Substitutions in a minibinder against a DUF4183 protein

The target is a DUF4183 domain-containing protein from Paenibacillaceae. Its binding site consists of several strands and their neighbouring loops, together with the end of the chain. The starting design, a 66-residue minibinder, meets this site mainly through its second strand and two helices.

Target sequence: MYSTGIVTNTRDTGTAATNVVLNVHNTNELSLTTIIRIVASVDSDTFYVAYLNGFVTPSGGYEVMTFNIAGNVAYEVQLLFDLTTNDGTLPALVSVYGIDEFGNPSVNQGFAPGDLYLSTQDFSL

Starting binder sequence: NNLSVEAYLKSDGRLYFQFNVEKLSEEFKKDIEELLKKFRSLTAEEFVDEMISILEKNGVEIIYLQ

The predicted pose of the binder on its target:
Amino acid sequence: MYSTGIVTNTRDTGTAATNVVLNVHNTNELSLTTIIRIVASVDSDTFYVAYLNGFVTPSGGYEVMTFNIAGNVAYEVQLLFDLTTNDGTLPALVSVYGIDEFGNPSVNQGFAPGDLYLSTQDFSL
Amino acid sequence: NNLSVEAYLKSDGRLYFQFNVEKLSEEFKKDIEELLKKFRSLTAEEFVDEMISILEKNGVEIIYLQ
């Protein structure tokens, strides 16, 4: 699976990001299935599954998905793809961004295609 | 929303789904977990077919979109 790791979402007042945006540009010749799991926490101690979504993107297709995580002081975005690469690189152009209540990118919550970590373990429900 | 799963199927074969994990039965969870274990051995079409079968077995209405 690919992951952001745990993202700290605190700021001086309230939380930094209210939403997380997932962008997928499927540059493969095959259709791509994406499974996204977002775990979040209101206290940085107990994490819950905030979202478990999935979608298929045709070859050359784009998907932009937005997920409300407002009020959470931490979260992690986890991605599964049904296509793999031999070198652990992403099978598509994928990015993840935290955005605040004003629609601005949150500082240090941007994950370009090369910023997602490949874990050898997949998530479970 | 209170549904255990929302599912949408487009005319080009794209499936979109959202699970409310807290409302899934243990059998439903098991079926999804077994599918995800073999996920990478399936084509996207095969995955969609198996997911639709699991959704229908569990009484999920699939909304067909243009």

All structures and binding outcomes here come from prediction, and none has been measured. Each design is made from, and compared with, the best one so far, called the template. The starting design is the first template, and substitutions always refer to the binder.

1. What happens with F19S, which puts a small polar residue in the binder's second strand?

Prediction: The substitution is predicted to be deleterious. Binder Phe19 forms a backbone hydrogen bond with target Leu52 and also rests against that residue. With serine, the binder cannot be placed reliably, so there are no new contacts to interpret. Serine could in principle make the same backbone bond, which suggests that the loss of the nonpolar ring is responsible. The template is unchanged.

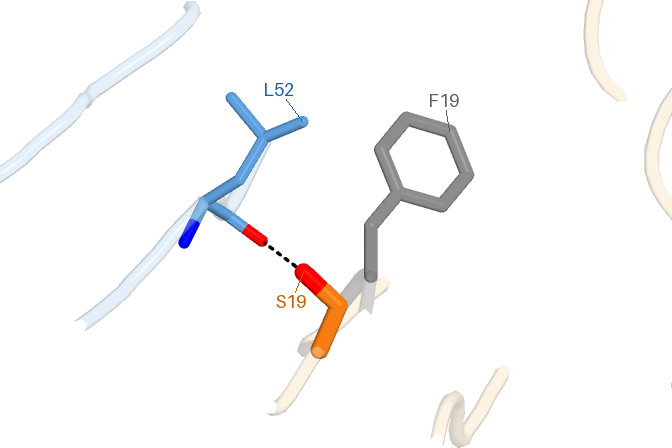
F19S beside target Leu52, with the old side chain in gray, the new one in orange and the target in blue. The close-ups each come from a single predicted structure, whose polar contacts are dashed; the description keeps to bonds found in a majority of the models.

2. How does F17R, two residues earlier in the same strand, affect the design?

Prediction: It is predicted to be deleterious. Binder Phe17 lies against target Ile35, Asn53 and Gly54, and its backbone pairs with that of Gly54. The arginine design yields no trustworthy complex. A plausible reason is that a charged group is costly to bury beside a hydrocarbon side chain such as target Ile35. Phe17 stays.

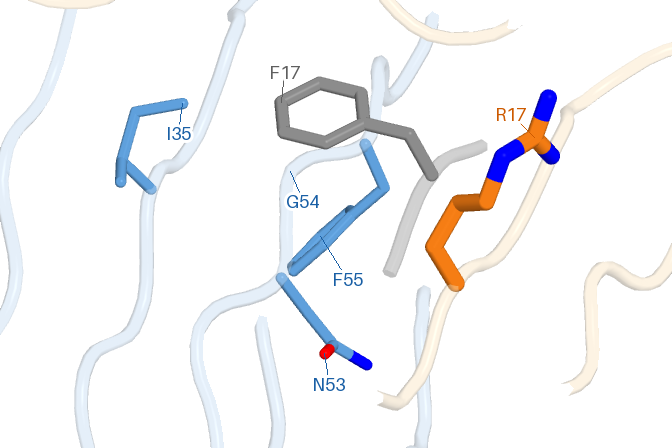
F17R with target Ile35, Asn53, Gly54 and Phe55.

3. A44I enlarges a side chain in the binder's second helix. What follows?

Prediction: A deleterious effect is predicted. Binder Ala44 touches Ser31 in a target loop, whereas the position of the isoleucine design on the target is uncertain. The spot may have room for a methyl group but not for a branched side chain, although no clash is established. Ala44 is retained.

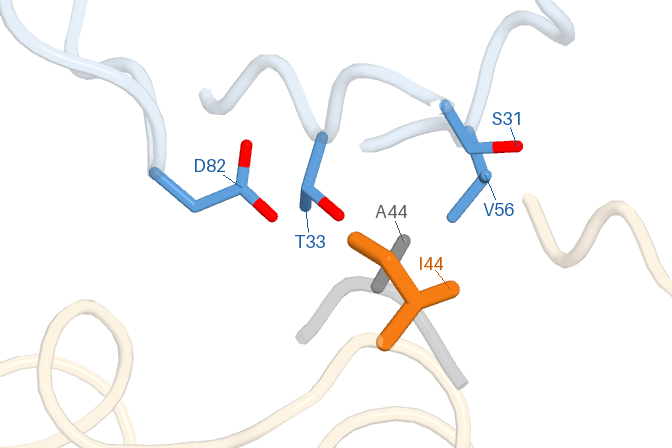
A44I with target Ser31, Thr33, Val56 and Asp82.

4. What does F39I do by exchanging a ring for a branched chain in the binder's first helix?

Prediction: It is predicted to be strongly beneficial. Binder Phe39 contacts target Thr33, Ile35, Leu80, Phe81 and Asp82, and isoleucine keeps all of these except Phe81. Elsewhere, binder Arg14 loses touch with target Val56, and binder Arg40 loses its hydrogen bond to the backbone of target Phe81. The gain therefore does not come with added contacts. Isoleucine may simply fit this largely nonpolar patch more comfortably than the ring does. The F39I design becomes the template.

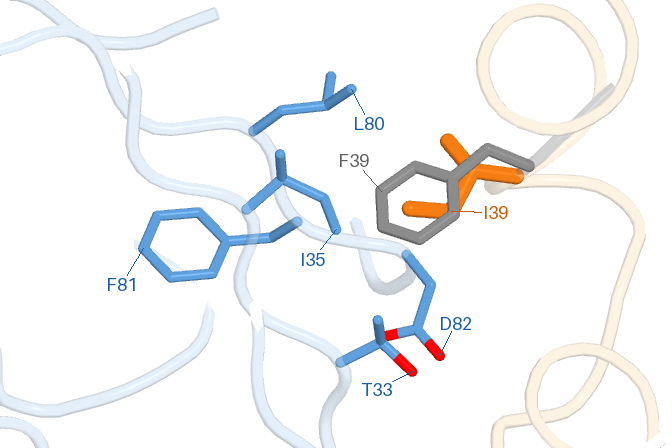
F39I among target Thr33, Ile35, Leu80, Phe81 and Asp82.

5. What is the effect of V5A, which shortens a side chain in the binder's first strand?

Prediction: This substitution is predicted to be beneficial. Neither valine nor alanine makes lasting contact with the target, although binder Val21 now reaches target Val49. The effect is presumably indirect, perhaps a small adjustment within the binder's fold. The template is now V5A/F39I.

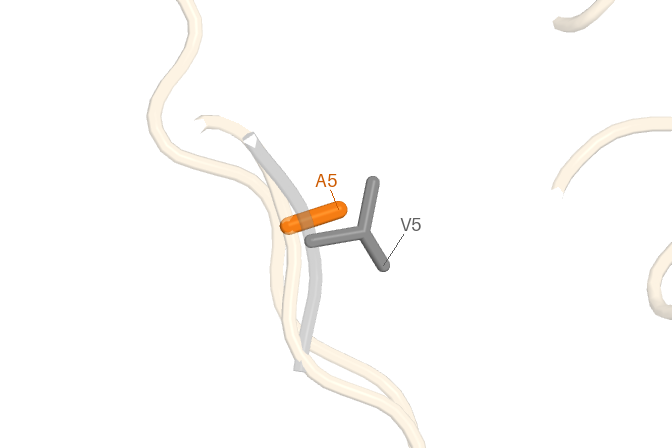
V5A, with no target residue near enough to be drawn.

6. F19Y adds a hydroxyl to a ring in the second strand. How does the design fare?

Prediction: The change is predicted to be strongly deleterious. Tyrosine keeps both the backbone hydrogen bond and the packing that phenylalanine has with target Leu52, while binder Val21 loses its contact with target Val49. So modest a difference hardly explains so large an effect. The hydroxyl may be poorly accommodated, and together with F19S this suggests a need for a wholly nonpolar side chain. Phe19 remains.

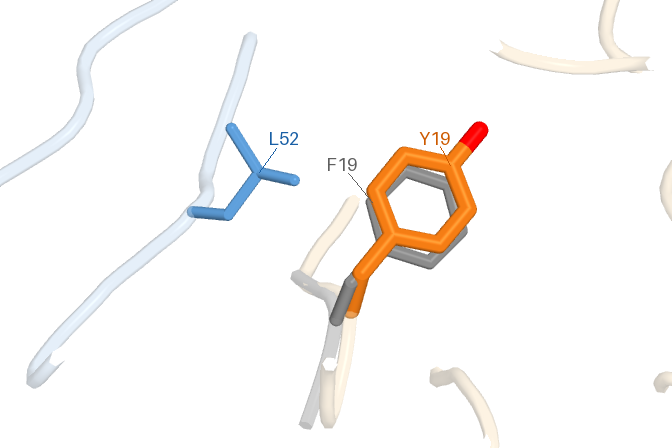
F19Y next to target Leu52.

7. What comes of trimming position 39 in the first helix with I39A?

Prediction: It is predicted to be strongly deleterious. Binder Ile39 covers target Thr33, Ile35, Leu80 and Asp82, but alanine reaches only Asp82. The benefit of F39I thus does not mean that smaller is always better. The side chain apparently has to be long enough to meet the target's hydrophobic Ile35 and Leu80. The template keeps Ile39.

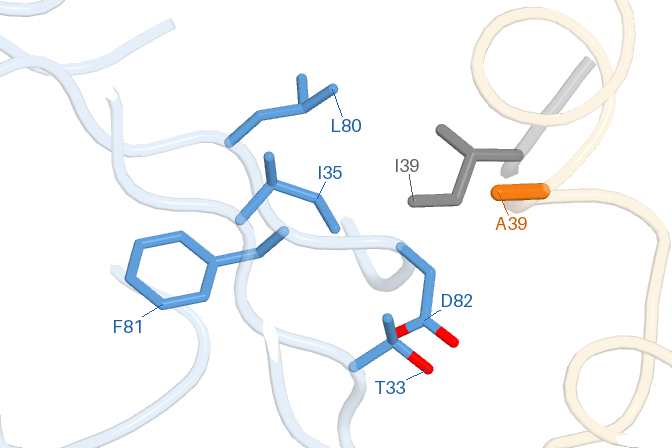
I39A with target Thr33, Ile35, Leu80, Phe81 and Asp82.

8. I39K places a positive charge at the same position, near target Asp82. What is the result?

Prediction: The result is predicted to be strongly deleterious. Lysine still touches target Asp82 and hydrogen-bonds to the backbone of target Ser31, but it gives up Thr33, Ile35 and Leu80. The wider interface shifts too. Binder Arg14 and Lys29 gain hydrogen bonds to the target backbone at Tyr62 and Leu125, respectively, and binder Phe47 meets target Val56. Meanwhile, binder Phe17 leaves target Asn53, and binder Arg40 leaves target Asp82 and Thr84. The new bonds seem unable to repay the lost hydrophobic packing, and Ile39 stays.

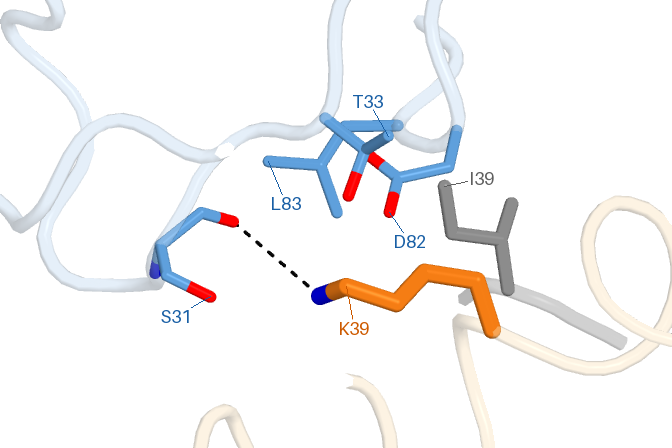
I39K near target Ser31, Thr33, Asp82 and Leu83, with the old binder superimposed on the new pose.

9. How does the design respond to Y16I in the second strand?

Prediction: The substitution is predicted to be deleterious. Binder Tyr16 lies against target Phe55 and Glu63 and hydrogen-bonds to Glu63. Isoleucine only grazes target Gly54, Phe55 and Met65, although binder Arg14 regains target Val56. Isoleucine generally suits strands, but it lacks the reach and the hydroxyl that probably make tyrosine useful here. Tyr16 is kept.

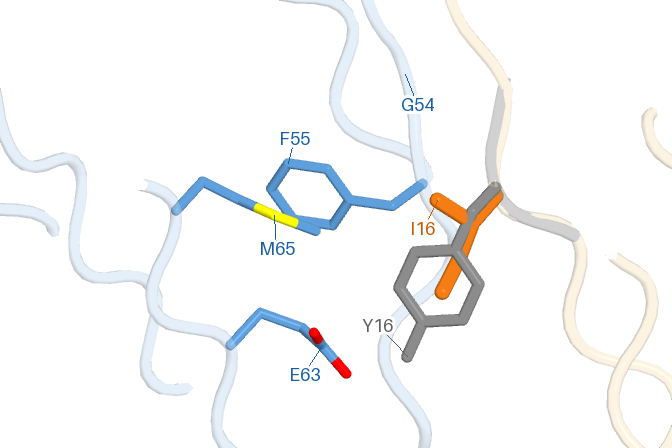
Y16I with target Gly54, Phe55, Glu63 and Met65.

10. What does a large aromatic residue do in the first helix, as in R40W?

Prediction: It is predicted to be deleterious. In the template, binder Arg40 sits against target Asp82 and Thr84. Tryptophan keeps Thr84 and adds a hydrogen bond to the backbone of target Phe81, but loses Asp82. Binder Arg14 also picks up target Val56. A bulky, mostly nonpolar ring may be a poor partner for these polar loop residues. The template is unchanged.

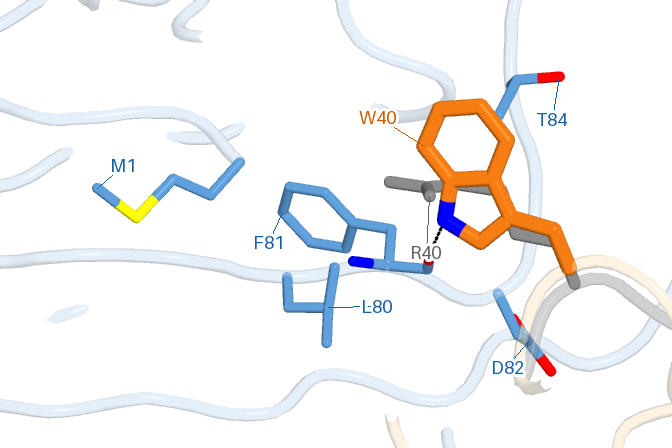
R40W with target Met1, Leu80, Phe81, Asp82 and Thr84.

11. R40Q puts an uncharged amide at that position. How does it compare?

Prediction: It is predicted to be neutral. Glutamine preserves arginine's contacts with target Asp82 and Thr84 and hydrogen-bonds to the backbone of target Phe81. A positive charge therefore appears dispensable when another polar group takes its place. With no clear gain, Arg40 stays in the template.

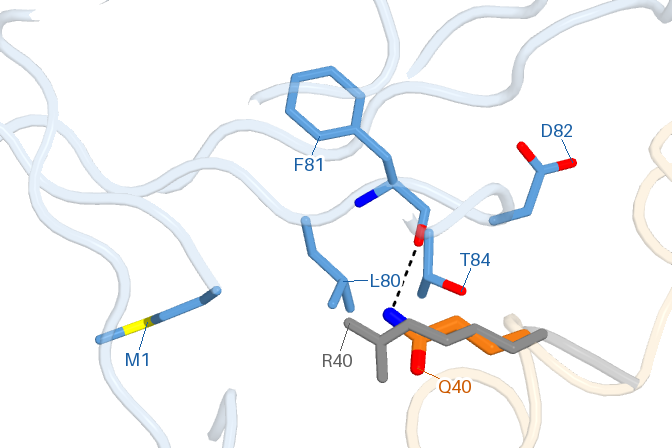
R40Q beside target Phe81, Asp82 and Thr84, with Met1 and Leu80 also drawn.

12. What happens when F17K brings lysine into the second strand?

Prediction: A strongly deleterious effect is predicted. Whereas binder Phe17 nestles against target Ile35, Asn53 and Gly54 and pairs with the Gly54 backbone, the lysine design has no dependable placement. As with F17R, the likely cause is the exchange of a hydrophobic ring for a flexible, charged chain where the strands meet. Phe17 is retained.

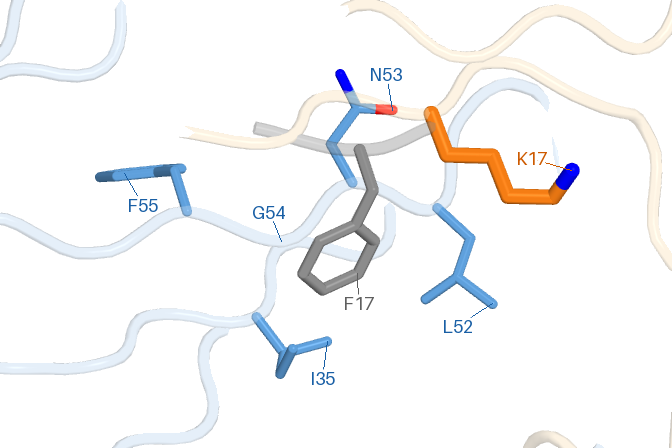
F17K with target Ile35, Leu52, Asn53, Gly54 and Phe55.

13. R40M offers a flexible, nonpolar side chain in the first helix. What is its effect?

Prediction: It is predicted to be deleterious. Methionine touches target Asp82 and Thr84, as arginine does, and reaches Leu83 as well, so a shortage of contacts is not the explanation. Taken with tryptophan and glutamine, it suggests that polarity matters more here than added nonpolar surface. Arg40 remains.

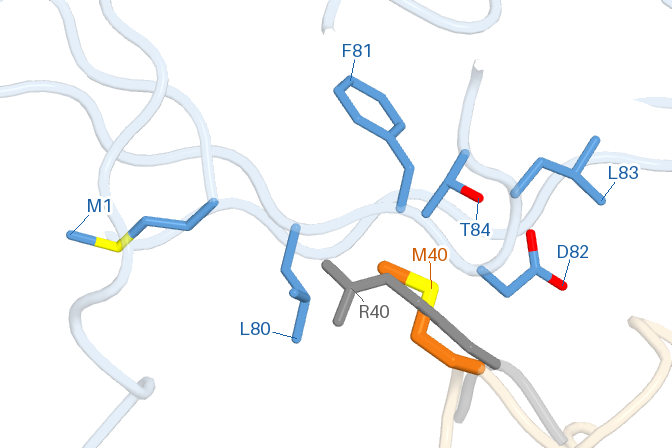
R40M with target Met1 and the stretch from Leu80 to Thr84.

14. How does Y16V, with a small branched residue in the second strand, fare?

Prediction: Valine is predicted to be deleterious. It maintains contact with target Phe55 but loses both the packing and the hydrogen bond that tyrosine has with target Glu63. Binder Arg14 again gains target Val56. Since isoleucine and valine both forfeit Glu63, spanning from Phe55 to that acid is probably what tyrosine contributes. The template keeps Tyr16.

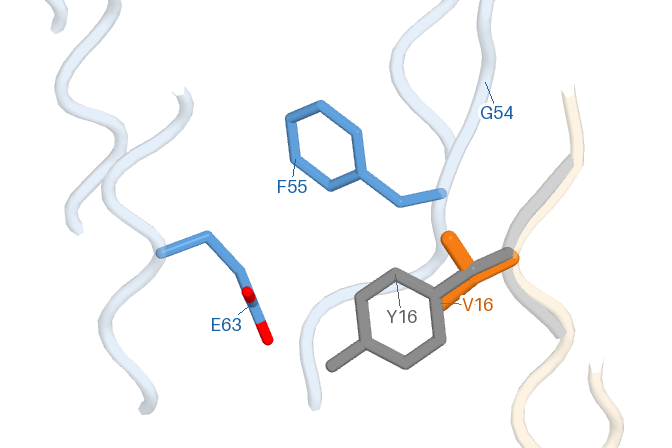
Y16V beside target Gly54, Phe55 and Glu63.

15. What follows from V21W, in the loop after the binder's second strand?

Prediction: The substitution is predicted to be strongly deleterious. Tryptophan, like valine, contacts target Val49 and Leu52, so the differences lie elsewhere. Binder Gln18 gains a hydrogen bond to target Asn53, binder Arg40 gains one to the backbone of target Phe81, and binder Phe47 meets target Ile35. However, binder Lys29 and Ile32 both lose target Leu125. The large ring may crowd the target's last residue away from the first helix. Val21 stays.

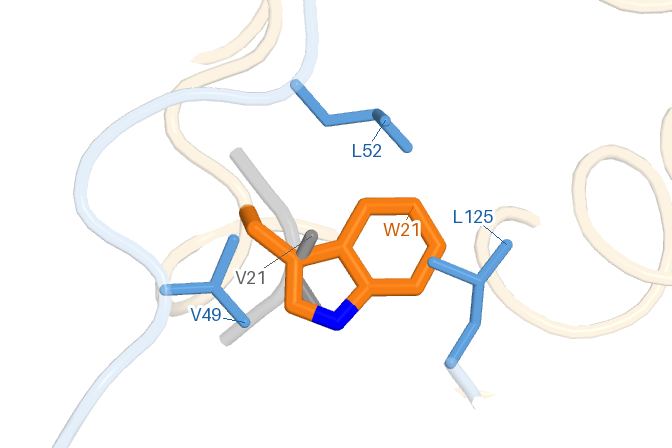
V21W among target Val49, Leu52 and Leu125.

16. R40H introduces a small polar ring in the first helix. What is the outcome?

Prediction: The outcome is predicted to be neutral. Histidine holds on to arginine's partners, target Asp82 and Thr84, and hydrogen-bonds to the target backbone at Phe81 and Asp82. This supports the inference that several polar residues serve about equally well here, and that extra hydrogen bonds need not improve a design. The template still carries Arg40.

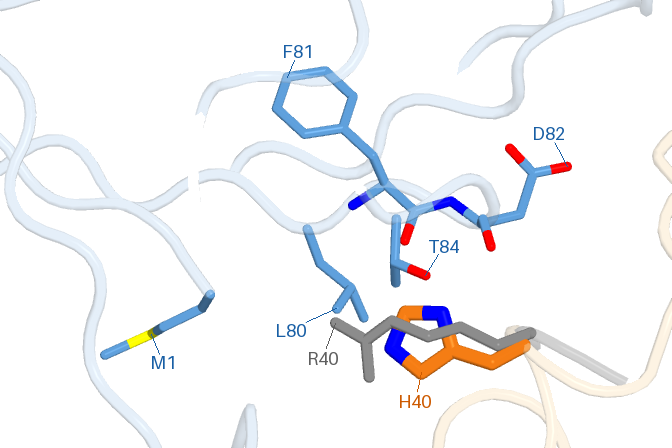
R40H near target Met1, Leu80, Phe81, Asp82 and Thr84.

17. What does V48T do by replacing a methyl group with a hydroxyl in the second helix?

Prediction: It is predicted to be beneficial. Valine and threonine each only brush target Val56, so the local contact does not account for the gain. Nearby, binder Arg14 acquires a hydrogen bond to the backbone of target Tyr62, and binder Leu15 settles against target Val56. Threonine may let that end of the second strand sit more snugly. V48T joins the template.

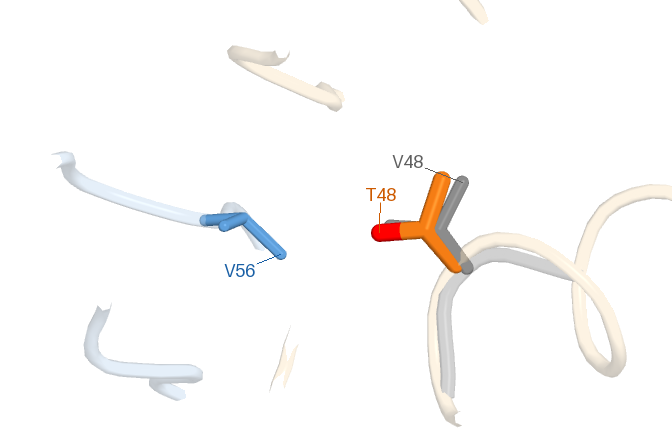
V48T next to target Val56.

18. L15F puts an aromatic ring in the second strand. How does this design compare?

Prediction: The substitution is predicted to be neutral. Phenylalanine, like leucine, rests on target Val56 and shares a backbone hydrogen bond with it. Binder Ile39 picks up target Thr33 and binder Ala44 picks up target Val56, with no clear benefit. Either hydrophobic side chain seems adequate, and Leu15 is kept.

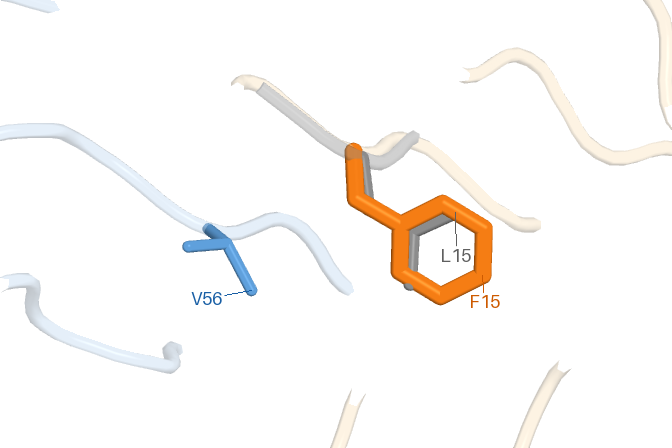
L15F beside target Val56.

The best design overall is V5A/F39I/V48T, from design 17. Together its substitutions are predicted to be strongly beneficial relative to the start, and its interface is modelled with confidence.

Final binder sequence: NNLSAEAYLKSDGRLYFQFNVEKLSEEFKKDIEELLKKIRSLTAEEFTDEMISILEKNGVEIIYLQ

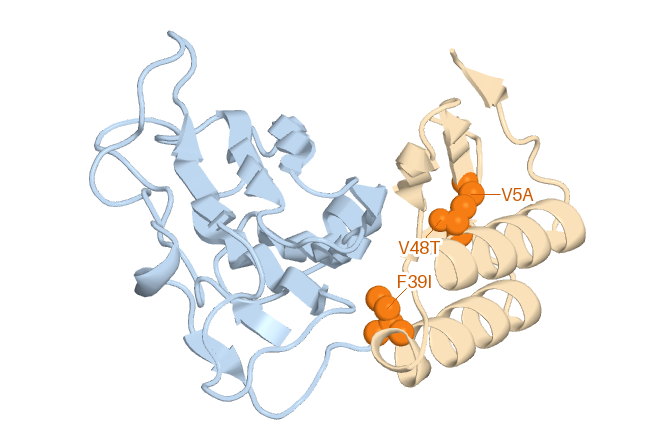
The whole final complex, with the target in pale blue, the binder in pale orange and the side chains of V5A/F39I/V48T as orange spheres.

The predictions favor a binder whose strand pairs with the target backbone, through binder positions 15, 17 and 19 opposite target Val56, Gly54 and Leu52. Among the residues tried, they prefer phenylalanine at 17 and 19 and tyrosine at 16, where it reaches target Phe55 and Glu63. Position 15 accepts leucine or phenylalanine. Beside it, binder Arg14 forms a salt bridge with target Glu63, though no substitution tests its importance.

Beyond the strand, the predictions favor a medium-sized hydrophobic residue, isoleucine, at binder position 39 against target Ile35 and Leu80. At binder position 40, facing target Asp82 and Thr84, they favor a polar residue such as arginine, glutamine or histidine. The binder's compact Val21 and Ala44 are worth keeping, while its Ala5 and Thr48 appear to help indirectly. The changes they disfavor are positive charge at 17 or 39, a hydroxyl-bearing residue at 19, branched aliphatic residues at 16, alanine or phenylalanine at 39, largely nonpolar residues at 40, and added bulk at 21 or 44.